Reading the interface of a cofilin-2 minibinder

The starting design is a 69-residue helical minibinder against cofilin-2, an actin-binding protein from jawed vertebrates.

Target: MASGVTVNDEVIRVFNDMKVRKSSTQDEVKKRKKAVLFCLSEDRKKIIVEEGKQILVGDIGETVDDPYACFVKLLPLNDCRYGLYDATYETKESKKEDLVFIFWAPESAPLKSKMIYASSKDAIKKKFTGIKHEWQVNGLDDIQDRTTLAEKLGGNVVVSLEGKPL

Starting design: SNYNFSKEELELIEDMYSYLIGLLKESKSLKEFYEKERSFMFAVKGSPEIQEAVIKRVRKEVKKVAEQQ

A model of the two together, with the target as the first chain:
């Protein structure tokens, strides 16, 4: 049985905007999302964009010094979330940018919440056409150290994440 | 086994079982099913008793399906 939870159209629109990276002016680039969280609606029937849980490209260097650390701080310790994080990283040869789908399922989350999010994950992922990176995270220990994300993006050839050396 | 589960715990066991049986039916092979089962059970980790109860029921159904083919 599928979970019966649907994906709000805004979630899909946010993903496509982040994936395409369609920006032609400096103001448009600044409003592009660097990171965003999605959550269950109050009635638990839809996955929606979580209000106030985003980082914009324009925030970096203004109110946000380290977008990865800031993203990790958005994650609730006692509930699940989905997220998108647009990672900028370097190898010795090039600078790269990839979109990462995150399933945050901390051990402290209620078991019913974990079940609903875990059973809905494939349905959401299928709406995110062309996503290359998926990361299931079960605690801060897994995500606080950015070397794990670097390994998923390019293994041990990644030398920096978000401009900070590994 | 099914020890002193609350009503809420029994409902979760049933929901998890139903979801996993759905995965079993849609999977192209047992290997694909077990990979998905492991990922799901890891995400819902929190009670060894509930997990054991769910897996026991799932394994009984997997065995039954294999014997019918």
């Amino acid at each position: 049985m599928a979970s019966g939870v649907t994906v709000n159209d805004e979630v899909i629109r946010v993903f496509n905007d982040m994936k395409v990276r369609k920006s032609s002016t400096q103001d448009e680039v600044k409003k592009r999302k660097k990171a965003v969280l999605f959550c269950l609606s109050e009635d638990r029937k839809k996955i929606i964009v979580e209000e106030g849980k985003q980082i914009l490209v324009g925030d970096i260097g203004e109110t946000v010094d380290d977008p990865y650390a800031c993203f990790v701080k958005l994650l609730p310790l006692n509930d699940c979330r989905y997220g998108l994080y647009d990672a900028t990283y370097e190898t010795k040869e090039s600078k790269k940018e990839d979109l990462v789908f995150i399933f945050w399922a901390p051990e402290s989350a209620p078991l019913k919440s974990k079940m609903i999010y875990a059973s809905s994950k494939d349905a959401i992922k299928k709406k995110f056409t062309g996503i290359k990176h998926e990361w299931q995270v079960n605690g801060l220990d897994d995500i606080q150290d950015r070397t794990t994300l670097a390994e998923k993006l390019g293994g041990n050839v990644v030398v920096s994440l978000e401009g900070k050396p590994l | 086994s099914n020890y002193n589960f609350s009503k809420e715990e029994l409902e979760l066991i049933e929901d998890m079982y139903s979801y996993l049986i759905g995965l079993l039916k849609e999977s192209k092979s047992l290997k694909e099913f077990y990979e998905k089962e492991r990922s799901f059970m890891f995400a819902v980790k929190g009670s060894p008793e509930i997990q054991e109860a769910v897996i026991k029921r799932v394994r009984k159904e997997v065995k039954k399906v294999a014997e019918q083919q």

The binder's first helix lays L12, D15, M16 and Y19 along a helical stretch of the target bearing L111, K112, M115 and S119. From its second helix, F40 meets target A118, V44 meets K114 and M115, and A43 and S39 reach the strand residues F103 and Q136. The backbone of binder K45, in the following loop, hydrogen-bonds to K114.

All structures and binding effects here are computed, not measured. Each round mutates the parent, the best design so far, and only improvements carry forward. Residues numbered above 69 belong to the target; others are the binder's unless stated.

1. L12M and K45F alter a leucine resting on L111 and K112 and the lysine whose backbone bonds to K114. What is the predicted consequence for target engagement? Result: Probably much weaker engagement. M12 adds M115 and F45 reaches L111, but the backbone bond disappears and M16 leaves L111. The bulky ring may displace the loop, though either mutation could be responsible.

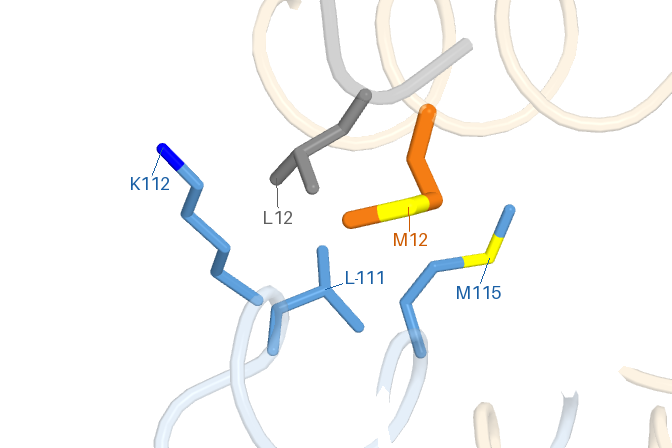
L12M beside target L111, K112 and M115, with the old side chain gray, the new one orange and target residues blue. The close-ups each come from a single predicted structure, whose polar contacts are dashed; some don't hold up in repeat predictions, and the text doesn't count them.

2. F42R and I50V change residues that only graze the target, F42 at Q136 and N138, and third-helix I50 at L111. Is the variant predicted to bind worse than the parent? Result: No, about the same. R42 also brushes D142, while V50 loses steady contact. Both positions seem peripheral enough to tolerate these changes.

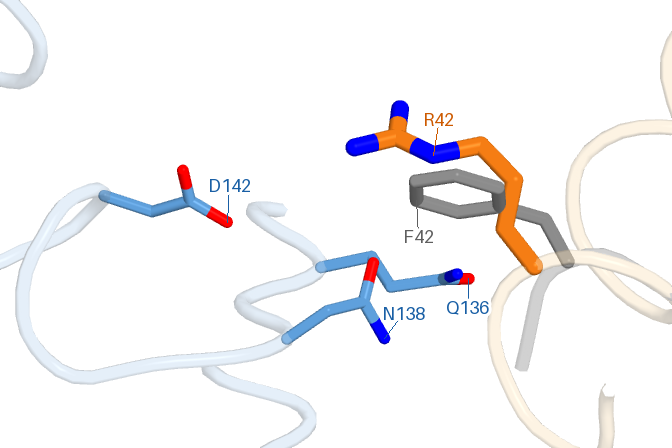
F42R with target Q136, N138 and D142.

3. F40L replaces the ring on A118, and F42E puts an acid at the light contact with Q136 and N138. Should this variant bind less or more avidly? Result: Less avidly, by prediction. L40 shifts to M115, first-helix contacts rearrange, and E42 remains marginal. Leucine may not fill the space over A118, or glutamate may dislike having D142 nearby.

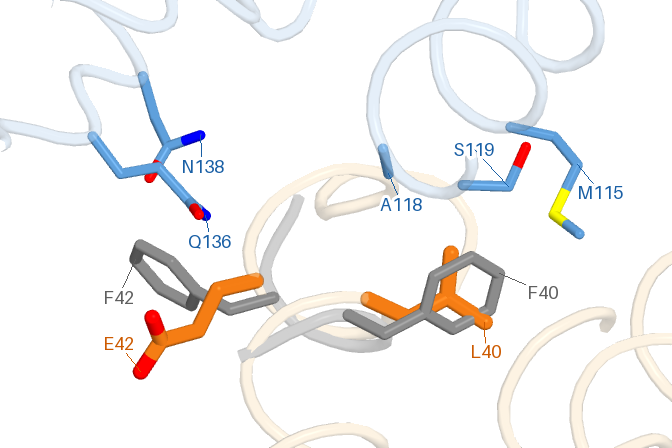
F40L and F42E with target M115, A118, S119, Q136 and N138.

4. A43S and V44Q make two second-helix residues polar: the alanine against F103 and the valine against K114 and M115. What is the computed effect on binding? Result: Strongly negative. The binder can no longer be placed reliably. Burying polar groups against this largely nonpolar surface probably costs more than it returns.

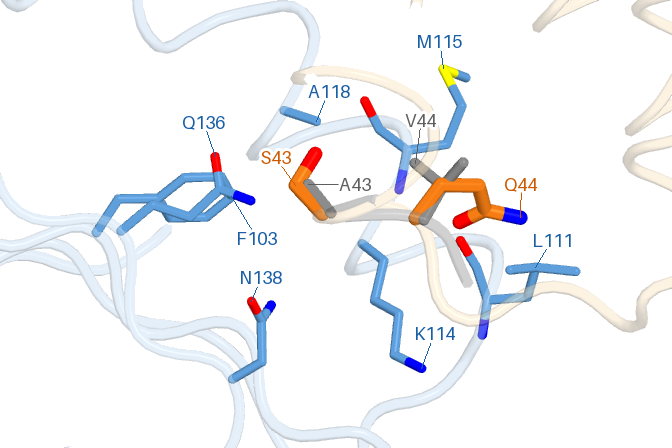
A43S and V44Q overlaid on the parent's pose, near target F103, K114 and M115.

5. M16Y and Y19W enlarge the first-helix residues lying on L111 and M115 and on S119, respectively. Do they improve predicted binding? Result: No, they make it far worse. No dependable binding arrangement emerges. Larger, rigid rings may crowd the target helix, although the pair cannot be separated.

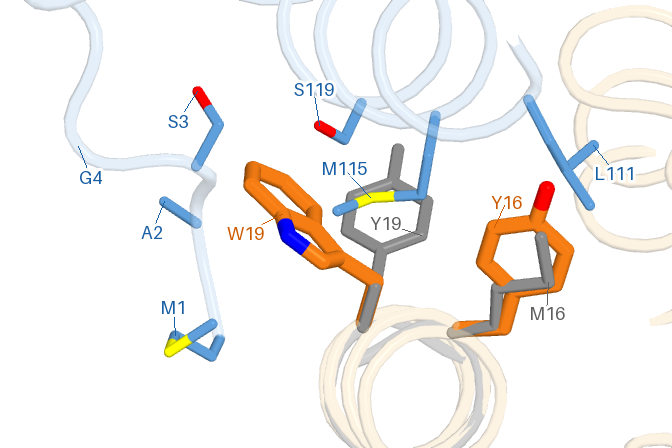
M16Y and Y19W overlaid on the parent's pose, near target L111, M115, S119 and the N-terminal residues.

6. S39N and K45Q introduce amides where serine hydrogen-bonds to Q136 and the lysine backbone bonds to K114. Predict the consequence for engagement. Result: Probably stronger engagement, and this variant becomes the parent. N39 bonds to Q136 through a backbone interaction, Q45 keeps the K114 bond and adds E107, and L12 and F40 gain M115 as D15 and V44 lose it. Removing a positive charge near K114 may help, but either mutation could account for the gain.

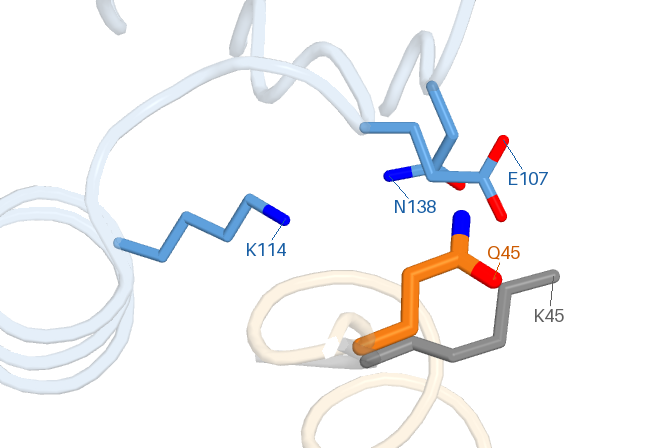
K45Q with target E107, K114 and N138.

7. F40V shrinks the residue covering M115 and A118, while I50L reshapes one that skims L111. Is the variant expected to bind worse than the parent? Result: Yes, far worse. Its position on the target becomes uncertain. With leucine at 40 also part of a setback, the missing ring is the likelier cause.

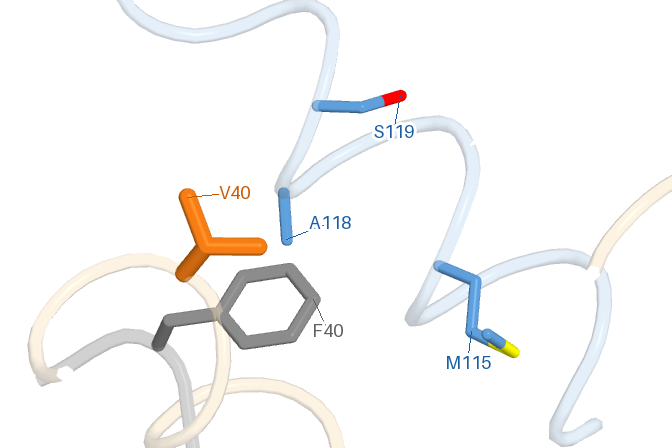
F40V with target M115, A118 and S119.

8. M16R puts a charge where methionine lies on L111 and M115, and N39H replaces the asparagine linked to Q136. Is the modelled binding less or more avid? Result: Much less avid. No convincing complex forms. Arginine plausibly suits this nonpolar patch poorly, though histidine may contribute.

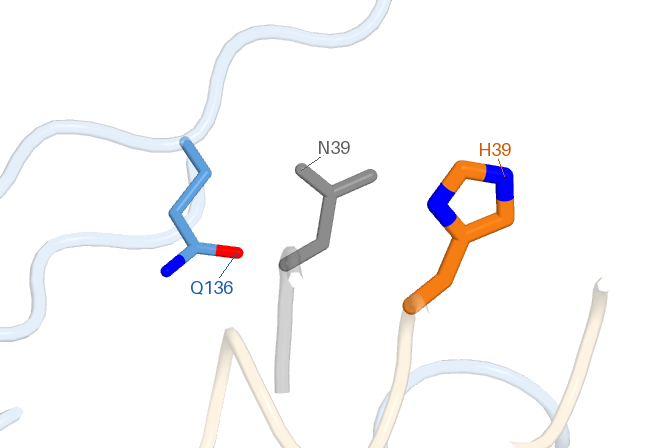
N39H with target Q136.

9. Y19F removes the hydroxyl from the ring on S119, and Q45L replaces the glutamine that touches E107 and bonds to K114. What is the predicted effect? Result: Negative. F19 stays on S119, and L45 retains the backbone bond but gives up E107. Branched leucine may fit this loop less well, though the pairing leaves that open.

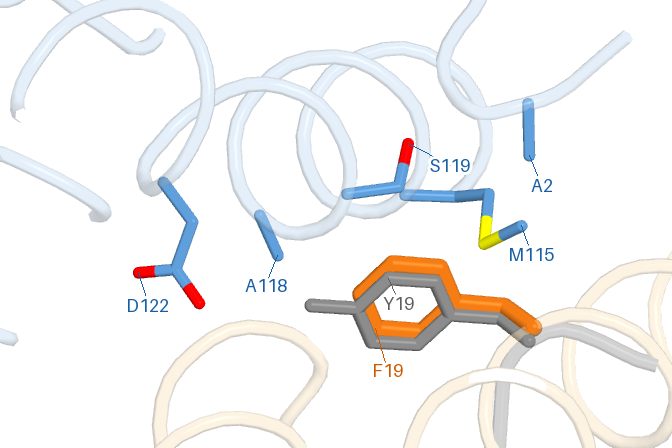
Y19F with target A2, M115, A118, S119 and D122.

10. V44F enlarges the valine on K114, and Q45M exchanges that same glutamine for an unbranched nonpolar residue. Does predicted binding improve? Result: Yes, and both mutations carry forward. F44 spans K114 and M115, Y19 gains M115, and F40 gains S119. M45 only brushes E107 and N138, so a close E107 contact seems dispensable. Fuller packing by the new ring is a plausible explanation, but it is not tested alone.

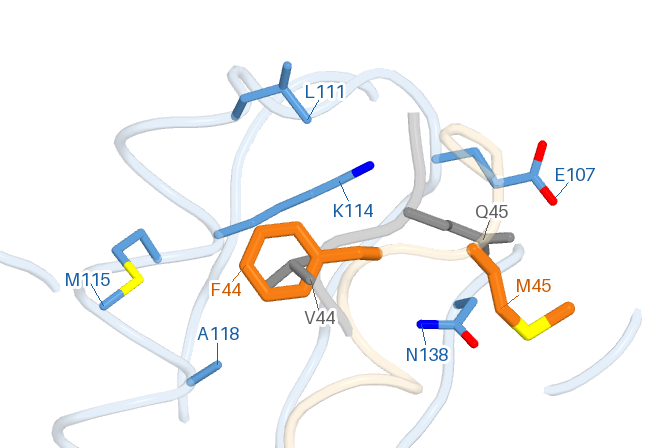
V44F and Q45M with target E107, L111, K114, M115, A118 and N138.

11. L12A trims the leucine on L111 and M115, and S47D adds an acid at a loop position glancing off L111. What should happen to engagement? Result: Probably no change. A12 keeps only L111, while D47 forms a salt bridge with K114. Gain and loss may cancel, or both may be small.

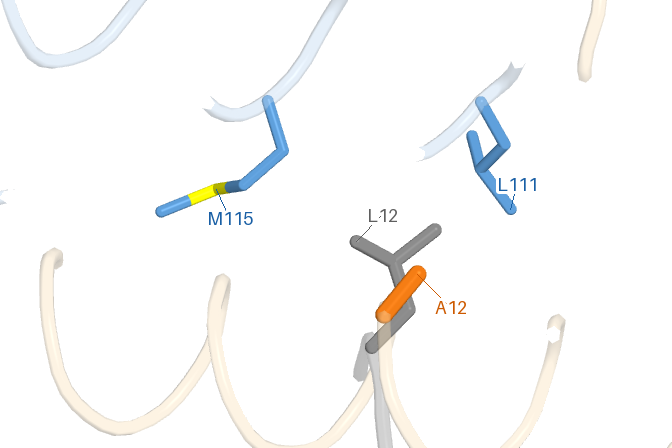
L12A with target L111 and M115.

12. A43V enlarges the alanine on F103, and I50V shortens the isoleucine at the edge of L111. Is predicted binding worse than the parent's? Result: No, it is roughly equivalent. V43 reaches F103, A105, K114 and A118, but V50 loses touch, F40 leaves S119, and a backbone bond between F42 and N138 disappears. Valine apparently fits, perhaps by nudging its neighbors.

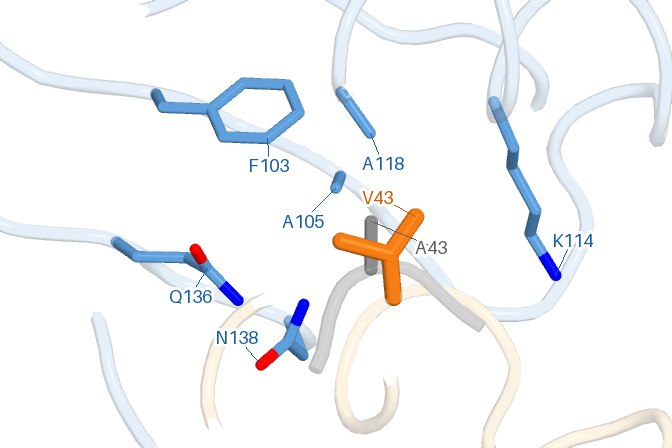
A43V with target F103, A105, K114, A118, Q136 and N138.

13. D15N neutralizes an aspartate just touching M115, and M16R replaces the methionine resting against it. Is binding expected to be less or more avid? Result: Far less avid. The binder finds no reliable placement. M16R has now failed with different partners, suggesting that a positive charge is unwelcome beside M115 and the nearby target lysines.

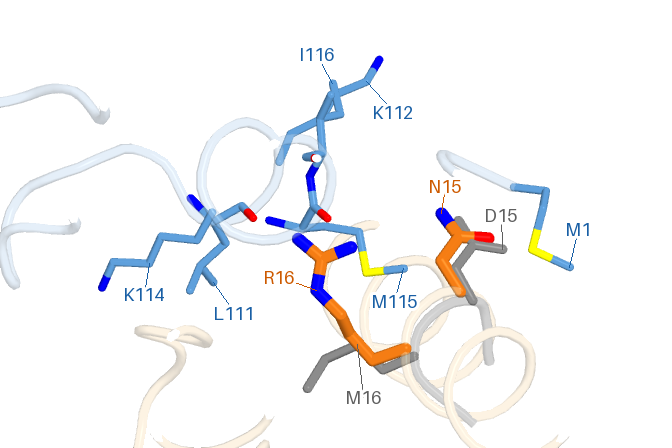
D15N and M16R overlaid on the parent's pose, near target L111, K112, K114 and M115.

14. K36V changes a second-helix lysine with no lasting target contact, and F42E changes the residue backbone-bonded to N138. What is the predicted effect on binding? Result: Strongly negative. The docking becomes uncertain. F42E also appears in the round 3 setback, whereas arginine is tolerated in round 2, so negative charge may be the problem. Valine could also weaken the helix.

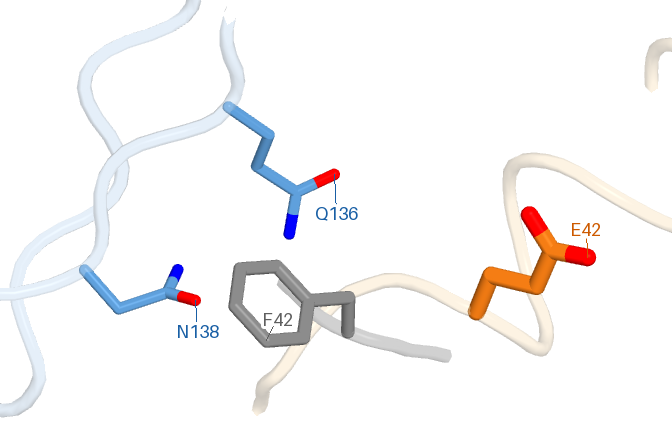
F42E with target Q136 and N138.

15. F40D puts an acid in place of the ring on M115, A118 and S119, and A43S adds a hydroxyl against F103. Does this improve computed binding? Result: No, it makes it much worse. No trustworthy arrangement remains. Both mutations bring polarity into the nonpolar center, where shedding water is likely costly.

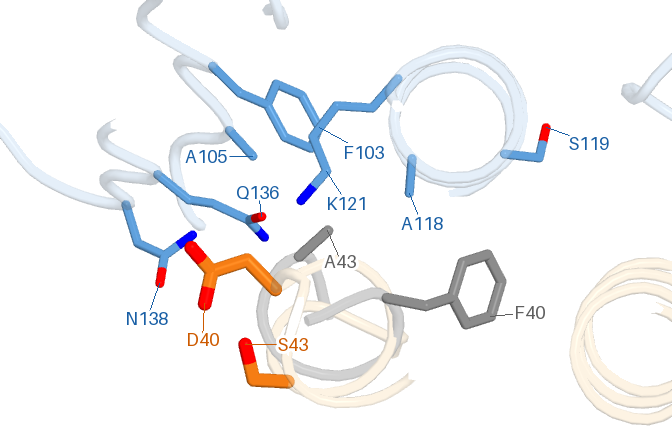
F40D and A43S overlaid on the parent's pose, near target F103, A118, S119 and K121.

16. L12V shortens the residue on L111 and M115, and Y19F removes the hydroxyl from the ring on M115 and S119. Predict the consequence for engagement. Result: Probably stronger engagement, giving a new parent. Both residues keep their partners, while D15 settles on M115 and F44 reaches A118. Smaller side chains may let the helices seat more closely. Y19F also appears in the weaker round 9 variant, so its value may depend on context, or L12V may supply the gain.

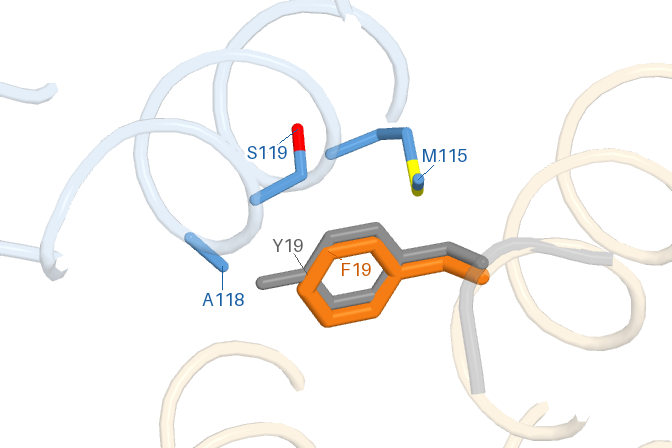
Y19F with target M115, A118 and S119.

17. S27N, in a loop, and K36I, in the second helix, change residues that make no consistent target contact. Is the variant predicted to bind worse than the parent? Result: Yes, it is worse. N27 stays clear, I36 meets D122, E32 forms a salt bridge with K126, and N39 bonds to K121. However, F42 loses its N138 bond and F44 leaves A118. The added edge contacts may come at the center's expense.

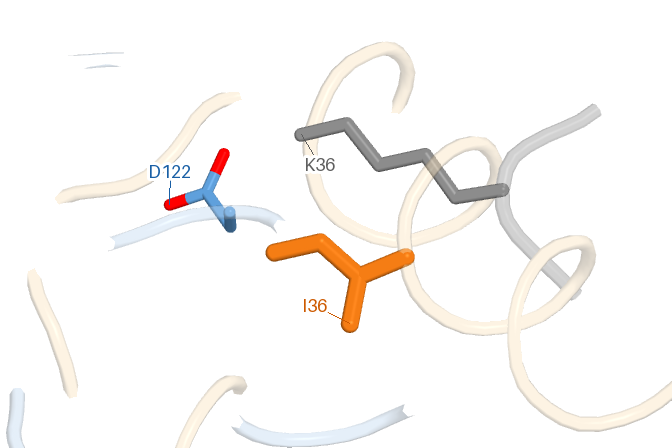
K36I with target D122.

18. E9L makes a first-helix residue on L111 nonpolar, and M16Q makes the one on M115 polar. Should binding be less or more avid? Result: Less avid, as modelled. Both keep their partners, but A43 moves from F103 to A118, F42 bonds to Q136 instead of N138, I50 leaves L111, and K36 approaches the like-charged K126. Glutamine may be a poor match for M115, though E9L could share the blame.

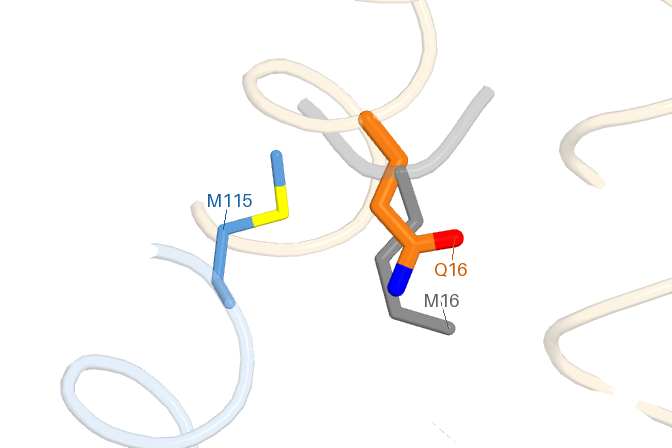
M16Q with target M115.

The best design comes from round 16. It carries L12V, Y19F, S39N, V44F and K45M, and is predicted to bind far better than the start, with a confidently modelled interface.

Final design: SNYNFSKEELEVIEDMYSFLIGLLKESKSLKEFYEKERNFMFAFMGSPEIQEAVIKRVRKEVKKVAEQQ

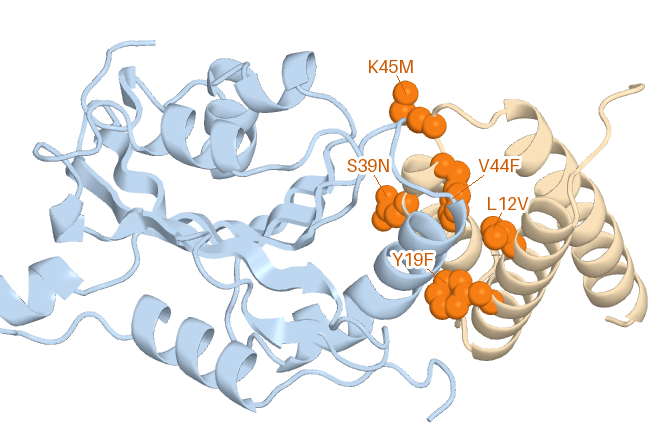
The final complex, with the target pale blue, the binder pale orange and side chains that differ from the start as orange spheres.

The predictions favor nonpolar coverage of target L111, M115, A118 and S119. The binder supplies it with a compact V12, a flexible M16 and aromatic rings at 19, 40 and 44, while a small nonpolar residue at 43, alanine or valine, faces F103. Backbone hydrogen bonds link N39 to Q136, F42 to N138 and M45 to K114. At 45, unbranched glutamine and methionine appear in the improved designs.

The predictions disfavor smaller residues at 40, polar or charged ones at 16, 40, 43 and 44, glutamate at 42, a ring at 45, bulkier rings at 16 and 19 together, and branched nonpolar residues at 36. Because every mutation comes paired, these preferences are inferences. New salt bridges bring no net predicted gain here; the best variants keep the central packing and backbone bonds together.